Interviewer: The binder covers a helical face of the target, where greasy residues such as phenylalanine, methionine and leucine sit among lysines, glutamates and histidines. The target is the IIA component of a beta-glucoside-specific PTS system from Bacilli, part of the machinery bacteria use to import sugars. Its sequence, possibly one domain of the protein, is: MADNNELTTELDSMAIILHAGNAKSCAFEALKEVKERNTEAFTRKITEAKEEIKLAHRAHAELLRKLSSENRMKEVDLLLVHAEGHLSSTDIAVDMIRELGEIYQWKWSLSNE
The binder is a 74-residue miniprotein, and it starts as: SNEELLETAEELYEEAQDFKEQFLTVLEDAEDLVAEFGNDDVGGLLERVKEFLEALEEDIDALKEIIEKLKRRQ

Computed backbone of the complex, before any changes:
């Protein structure tokens, strides 16, 4: 069976986008939960967001390795830059949402005395 | 292909705009916490949220320019 290099490259790029999107979704859900005083759900959703970020990084590394082994790094340099930028911005956003949510957890712990 | 690049750019543009709109709620929450607590740690977070939103706006503008260029190449 012949390999379909264009299809597998497209699927690898979609995996990065999918996992980054999932991470964002989990982080915003976490923020919503903690504002409603659901601190355990907040912690679970942040953990899920960080796992999705790890999966996005893994997919990105696999794409770089594949392009390098196929001597195709020159063909997709701009796409790799954009994909890396989106992954980095997602990582930063999730971390800021985590910090914000931890402040809410602290606030709620004060009211429970 | 140019058509595939355009579709990808338009999807990224829509995602970035949605992300910005969602992240405005983070800005509001950070502002509220600064008003409530007013410490350096919360203030520092607020400034980083503002900087992230500015960078996101720049990315959205760049995507718009890319989309316009790709449409002219059709």
């Amino acid at each position: 069976m012949a390999d379909n290099n264009e299809l597998t490259t497209e699927l690898d790029s979609m995996a990065i986008i999918l996992h980054a999107g999932n991470a964002k979704s989990c982080a915003f859900e976490a923020l919503k939960e903690v504002k409603e005083r659901n601190t355990e759900a907040f912690t679970r959703k942040i953990t899920e967001a960080k796992e999705e970020i790890k999966l996005a990084h893994r997919a990105h590394a696999e794409l770089l390795r594949k392009l390098s082994s196929e001597n195709r790094m020159k063909e997709v340099d701009l796409l790799l830059v954009h994909a890396e930028g989106h992954l980095s911005s997602t990582d930063i956003a999730v971390d800021m949402i985590r910090e914000l949510g931890e402040i809410y957890q602290w606030k709620w712990s004060l009211s429970n005395e | 292909s140019n058509e595939e690049l355009l579709e990808t750019a338009e999807e990224l543009y829509e995602e970035a705009q949605d992300f910005k709109e969602q992240f405005l709620t983070v800005l509001e929450d950070a502002e509220d916490l600064v008003a409530e607590f007013g410490n350096d740690d919360v203030g520092g977070l607020l400034e980083r949220v503002k900087e992230f939103l500015e960078a996101l706006e720049e990315d959205i503008d760049a995507l718009k320019e890319i989309i316009e260029k790709l449409k002219r190449r059709q």
What stands behind the effects we discuss?

Designer: A structure prediction model supplies both the poses and the interface scoring; no experiment has tested any of them.

Interviewer: The first variant carries F23D and F37Y, both in helix 1. What do the old residues do?

Designer: F23 packs against the target's F28, A93, M96 and I97, while F37 lies on the target's K107. With both replacements, predicted binding is strongly reduced, and the starting design remains the current lead. The model no longer places either new side chain with confidence. A likely reason is that D23 brings a charge into a greasy patch; the part played by Y37 is unresolved.

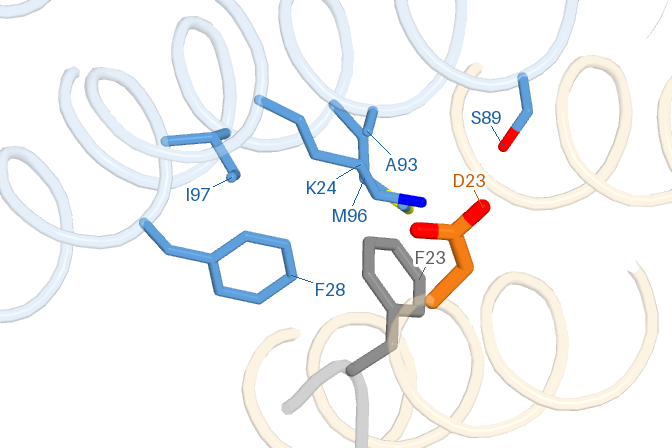
Close-up of F23D, with the old side chain gray, the new one orange and target residues K24, F28, S89, A93, M96 and I97 blue. In every panel, a dashed line is a polar contact in that particular model; only those that persist from model to model count as bonds in the text.

Interviewer: Next come E4R and L5D, near the start of helix 1.

Designer: Neither E4 nor L5 has a steady target contact. The pair is favored by the calculation, a plain improvement, so both replacements join the current lead. R4 now forms a salt bridge with the target's E10, as opposite charges can, and D5 rests against the target's L78. The two aren't separated, so neither earns sole credit.

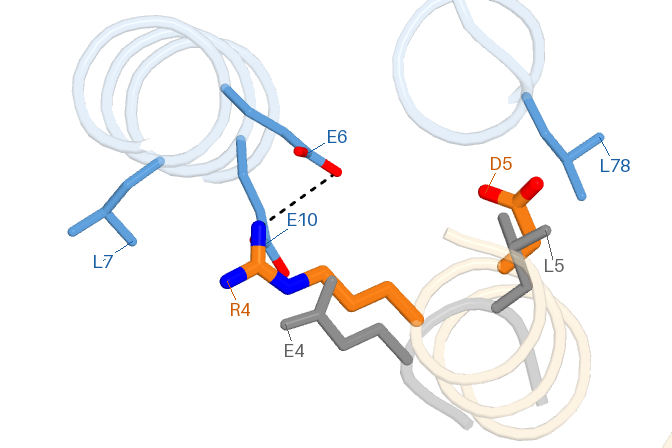
Close-up of E4R and L5D with target residues E6, L7, E10 and L78.

Interviewer: Now four replacements together: F19Y, F23D and F37H in helix 1, and R48V in helix 2.

Designer: F19 packs on the target's K24, F28, S89 and A93, and F23 on its F28, A93, M96 and I97. F37 touches W106 and K107, and R48 pairs with E99. Predicted binding drops sharply, and the current lead stands. None of the four new residues has a trustworthy placement. D23 again puts charge among greasy residues, and V48 cannot pair with E99; either could contribute.

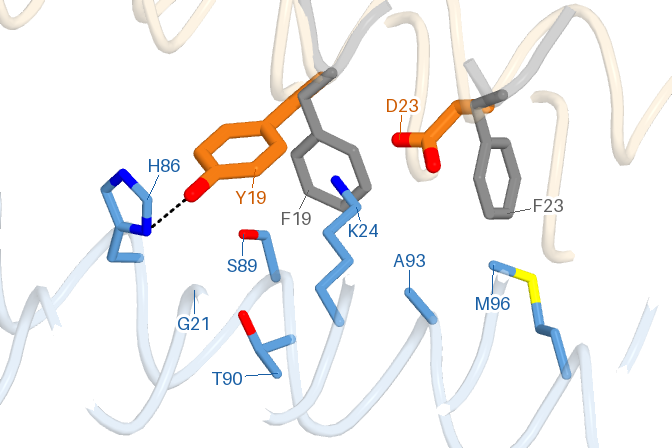
Close-up of F19Y and F23D with target residues G21, K24, H86, S89, T90, A93 and M96.

Interviewer: Position 19 returns with F19M, alongside L45F in helix 2.

Designer: F19 has the contacts just described, and L45 packs on the target's M96, E99 and L100. This variant is predicted to bind better, and it becomes the current lead. M19 keeps K24 and A93 but gives up F28 and S89. F45 keeps all its contacts and adds I103, perhaps because its side chain is larger. The gain belongs to the pair.

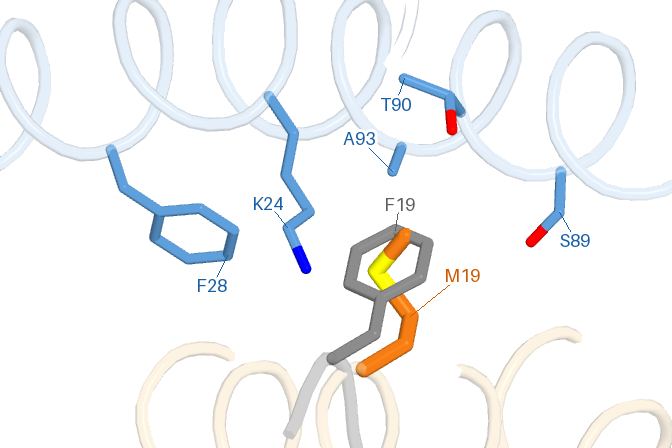
Close-up of F19M with target residues K24, F28, S89, T90 and A93.

Interviewer: What about M19S with R48I?

Designer: M19 packs on the target's K24 and A93; R48 holds its salt bridge with E99. Predicted binding is much reduced, so neither replacement is kept. S19 has only a faint contact with K24, and I48 only a faint one with M96. The likely cost is lost greasy surface at 19, lost charge pairing at 48, or both.

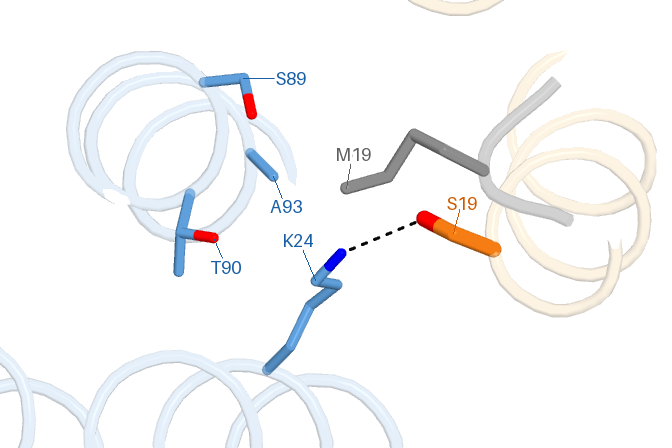
Close-up of M19S with target residues K24, S89, T90 and A93.

Interviewer: The next variant has E15D, V26I and L33F in helix 1, plus F45L in helix 2.

Designer: E15 hydrogen-bonds to the target's H82 and H86, V26 packs on F28 and L100, and L33 on I103 and Y104. F45 covers M96, E99, L100 and I103. The set is strongly disfavored by the calculation, and the current lead is unchanged. D15 makes only slight contact with I17 and H86. I26 trades L100 for I97, F33 adds K107, and L45 loses E99 and I103. Elsewhere, E36 loses its salt bridge with K107. The shorter D15 and smaller L45 may both reach less, but the blame can't be divided.

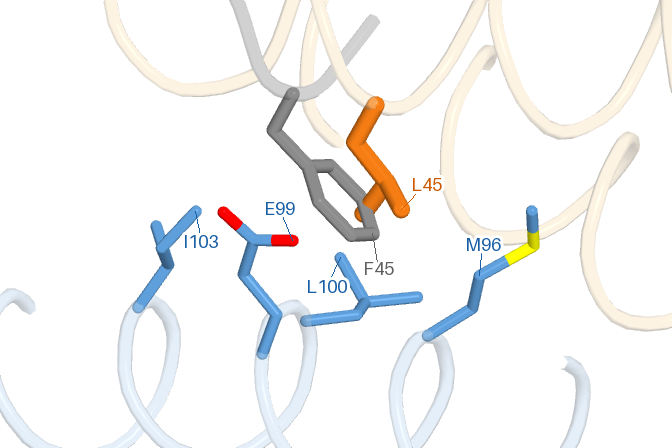
Close-up of F45L with target residues M96, E99, L100 and I103.

Interviewer: Then L12F, F23R and R48K. The last keeps a positive charge.

Designer: L12, in helix 1, packs on the target's H82; F23 sits in its greasy patch and R48 pairs with E99. Predicted binding falls steeply, and all three replacements are dropped. None gets a confident position. R23 probably suffers as D23 might, from charge beside greasy residues. Whether K48 could serve by itself remains open.

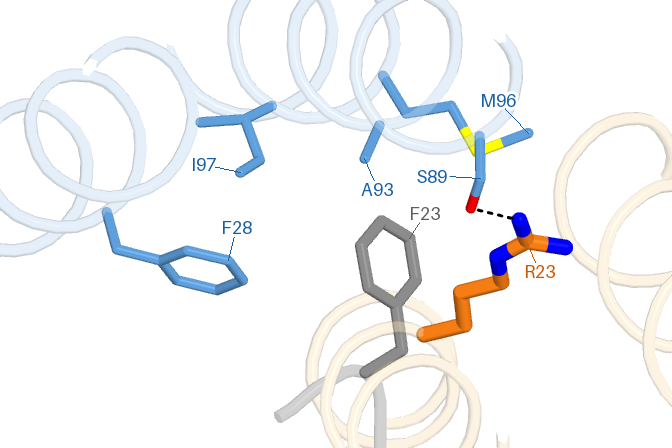
Close-up of F23R with target residues F28, S89, A93, M96 and I97.

Interviewer: And E15Q, F23I and F45R?

Designer: E15 bonds to H82 and H86, F23 packs on F28, A93, M96 and I97, and F45 on M96, E99, L100 and I103, all on the target. The outcome is a large predicted loss, leaving the current lead in place. The model is unsure where all three new residues go. R45 puts a charge near M96, L100 and I103, a plausible problem, but I23 and Q15 aren't tested apart from it.

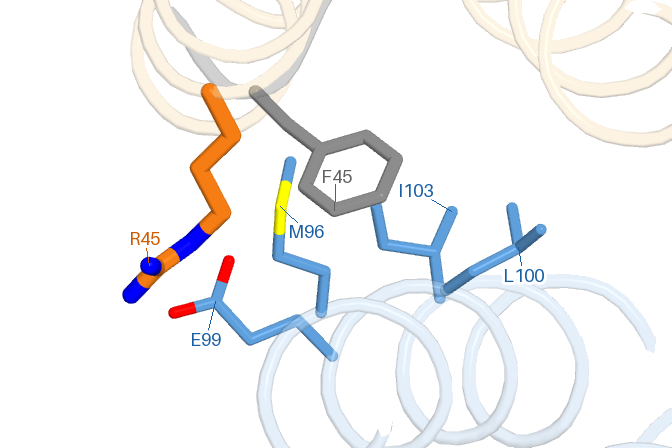
Close-up of F45R, the variant laid onto the earlier design's pose, with target residues M96, E99, L100 and I103.

Interviewer: Two helix 1 replacements now, T8I and Q22K.

Designer: T8 packs on the target's L78 and H82. Q22 hydrogen-bonds to K24 and packs on F28. Predicted binding is essentially unchanged, and the current lead stays as it is. I8 shifts to E10, M14 and L79, while K22 keeps F28 but loses the bond to K24. Contacts gained and lost may roughly cancel.

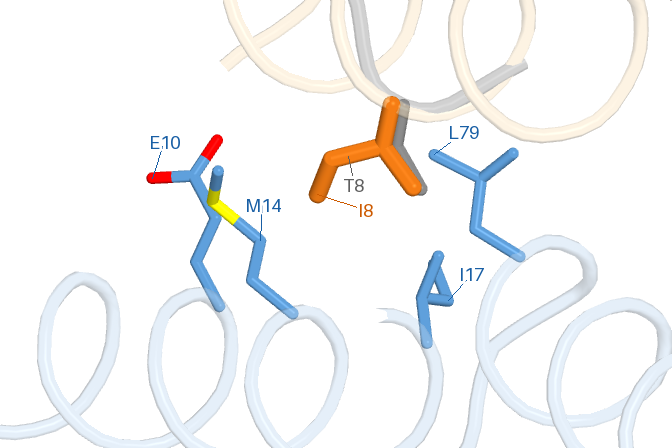
Close-up of T8I, the old binder laid onto the new pose, with target residues E10, M14, I17 and L79.

Interviewer: What happens with M19Y, Q22F, F45W and R48M, three aromatics and a methionine?

Designer: M19 touches the target's K24 and A93, Q22 its K24 and F28, F45 its M96, E99, L100 and I103, and R48 its E99. The combination is heavily disfavored by the calculation, and nothing is carried forward. No new side chain is placed with confidence. Bulk may be hard to fit, and M48 lacks the charge to pair with E99, but the contacts don't single out a cause.

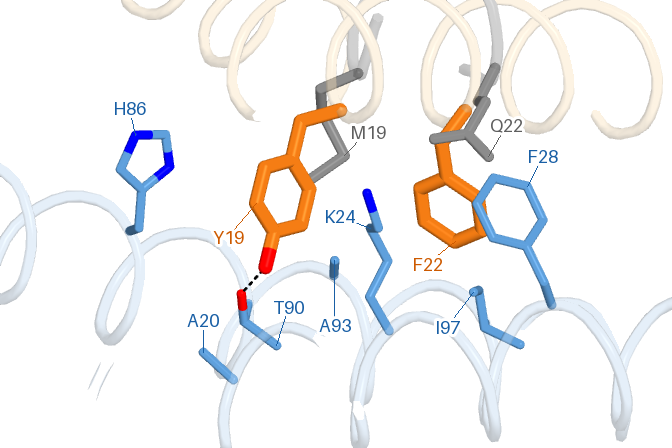
Close-up of M19Y and Q22F with target residues A20, K24, F28, H86, T90, A93 and I97.

Interviewer: V26M and F52V change one residue in each helix.

Designer: V26 packs on the target's F28 and L100, and F52 on its I92 and M96. Predicted binding is greatly reduced, so the current lead holds. M26 reaches M96, I97 and L100, but V52 keeps only M96, and nearby F23 loses F28 and I97. The smaller V52 likely covers less, though M26 could be what disturbs F23.

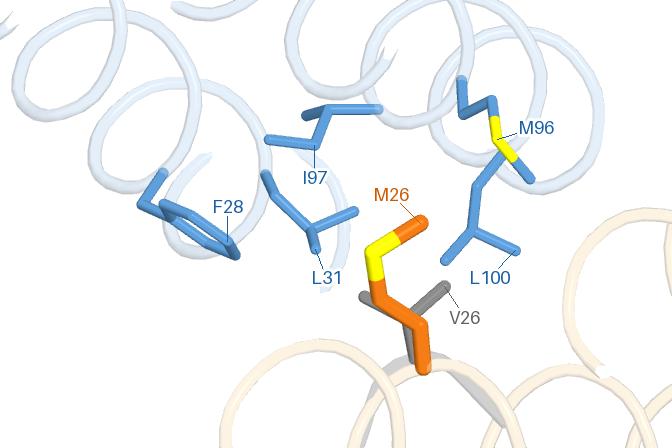
Close-up of V26M with target residues F28, L31, M96, I97 and L100.

Interviewer: T8I comes back, now with L12A and E21D.

Designer: T8 packs on the target's L78 and H82, L12 on H82, and E21 on nothing steady. Predicted binding is improved, and all three replacements enter the current lead. I8 keeps both contacts and adds L79, A12 still touches H82, and D21 remains without a contact. Extra greasy contact from I8 is a reasonable explanation, but not an isolated one.

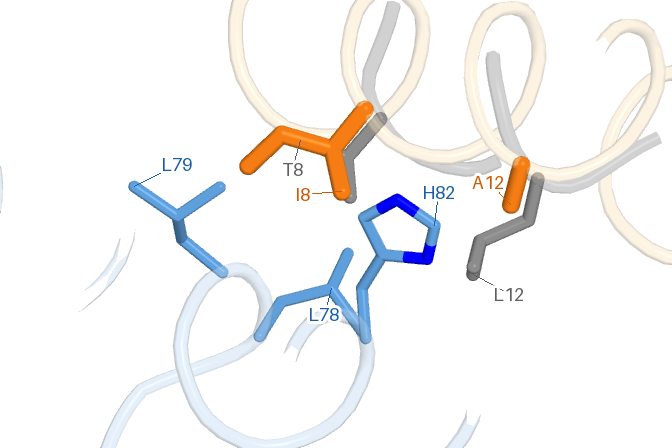
Close-up of T8I and L12A with target residues L78, L79 and H82.

Interviewer: Then Q22K again, with F23M, V42I and I66L, the last two in helix 2.

Designer: Q22 bonds to the target's K24 and packs on F28. F23 packs on F28, A93, M96 and I97, V42 on I103, and I66 on nothing steady. The set is favored by the calculation, a plain gain, and becomes the current lead. M23 keeps all but I97, I42 keeps I103, and L66 now packs on L78. K22 keeps F28 but sits near K24, a like charge; meanwhile the binder's D18 forms a salt bridge with K24. That new pairing may help offset the clash of charges.

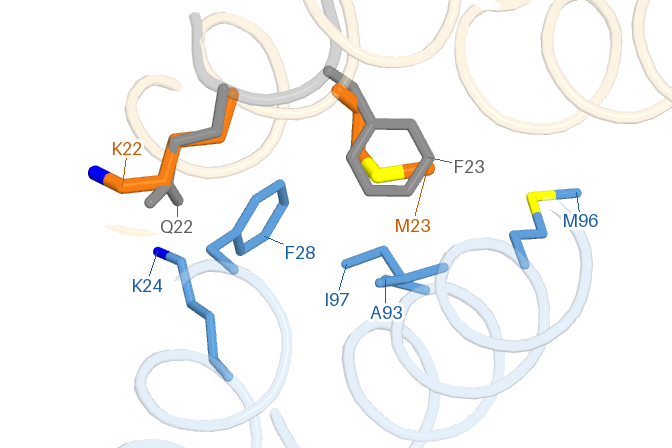
Close-up of F23M and Q22K with target residues K24, F28, A93, M96 and I97.

Interviewer: The next variant combines E15T, E28S, E57Q and E65K.

Designer: E15 now has a salt bridge with the target's K24 and packs on H82 and H86; the other three touch nothing steadily. Predicted binding stays about level, and the current lead is kept. T15 loses the salt bridge but retains both histidines, and the other positions remain without contacts. D18 still pairs with K24, which may soften the loss.

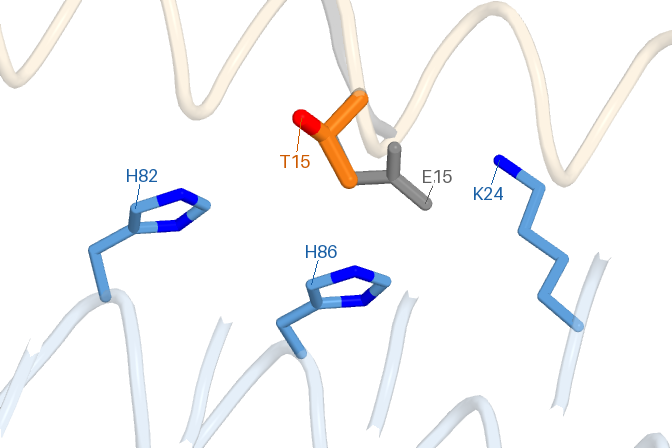
Close-up of E15T with target residues K24, H82 and H86.

Interviewer: Does E15T behave differently beside E51G in helix 2?

Designer: E15 makes the same contacts with the target's K24, H82 and H86, and E51 makes none. The calculation sees no real difference, so neither replacement is adopted. T15 again keeps the histidines without the salt bridge, and K22 no longer sits close to K24. Less crowding of like charges may balance the lost pairing.

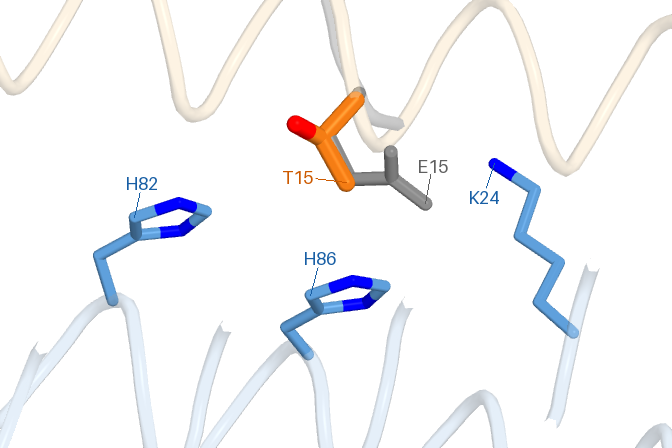
Close-up of E15T, from the variant with E51G, with target residues K24, H82 and H86.

Interviewer: Now E15D, L33I, E36Q and F52S.

Designer: E15 pairs with the target's K24 and packs on its two histidines. L33 packs on I103 and Y104, E36 pairs with K107, and F52 covers S89, I92 and M96. Predicted binding is reduced, clearly though not drastically, and the current lead stays. D15 reaches only H82, I33 keeps its contacts, Q36 swaps its salt bridge for a hydrogen bond, and S52 keeps only M96. Lost charge pairing and lost greasy surface both fit, without a way to weigh them.

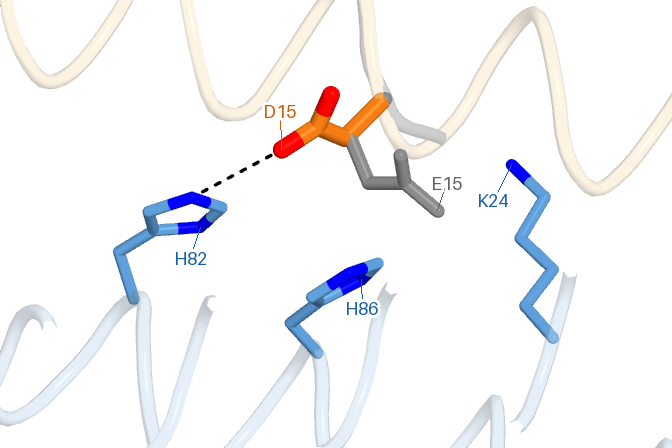
Close-up of E15D with target residues K24, H82 and H86.

Interviewer: And E14D with E15T?

Designer: E14 has no steady contact, while E15 holds the target's K24, H82 and H86 as before. Predicted binding is unchanged in any meaningful way, and the current lead remains. D14 still touches nothing, and T15 keeps only the histidines. As before, D18's pairing with K24 may cushion the change.

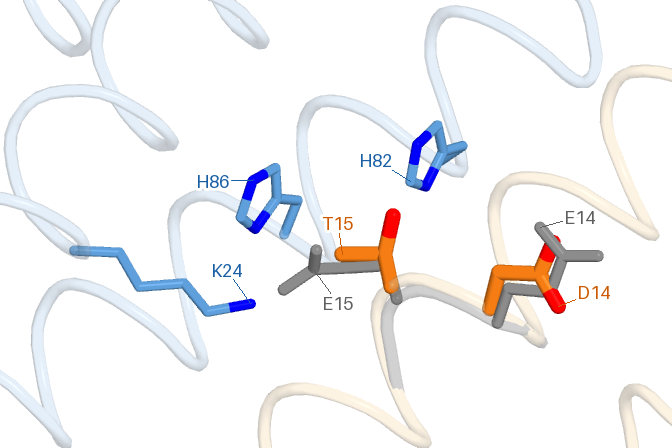
Close-up of E15T and E14D with target residues K24, H82 and H86.

Interviewer: So which design finishes on top?

Designer: The variant that brought in Q22K, F23M, V42I and I66L, built on the earlier accepted replacements. Its predicted binding is far better than the starting design's. Its sequence is: SNERDLEIAEEAYEEAQDMKDKMLTVLEDAEDLVAEFGNDDIGGFLERVKEFLEALEEDIDALKELIEKLKRRQ

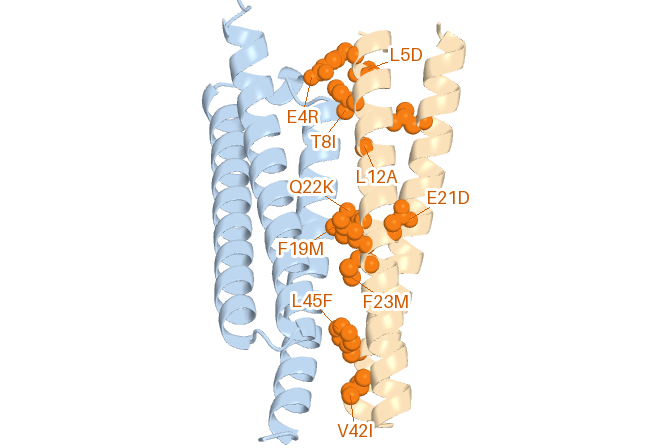
The whole final complex, target pale blue and binder pale orange, with side chains that differ from the start as orange spheres.

Interviewer: What does this target want from a binder?

Designer: The predictions favor a greasy center with charges matched around it. Binder positions 19, 23, 45 and 52 carry much of that center, against the target's F28, I92, A93, M96 and L100. Methionine suits 19 and 23, and phenylalanine suits 45 and 52. Every variant with a charge at 23 or 45 does badly, as do those with serine at 19 or a smaller residue at 52, though always in company. V26 is best left alone on present evidence, since isoleucine and methionine appear only in variants that lose.

Around the center, acids at 18, 29 and 36 face the target's K24, K35 and K107, while R4 and R48 face E10 and E99. Every variant that replaces R48, even with lysine, falls far behind, but never as a lone replacement. Position 15 is more forgiving: threonine holds level three times, while aspartate appears only in losing sets. At the edge, I8 and L66 offer modest greasy contact with L78. The predictions advise against burying charge in the greasy center, trimming its large side chains, or giving up the salt bridges around it.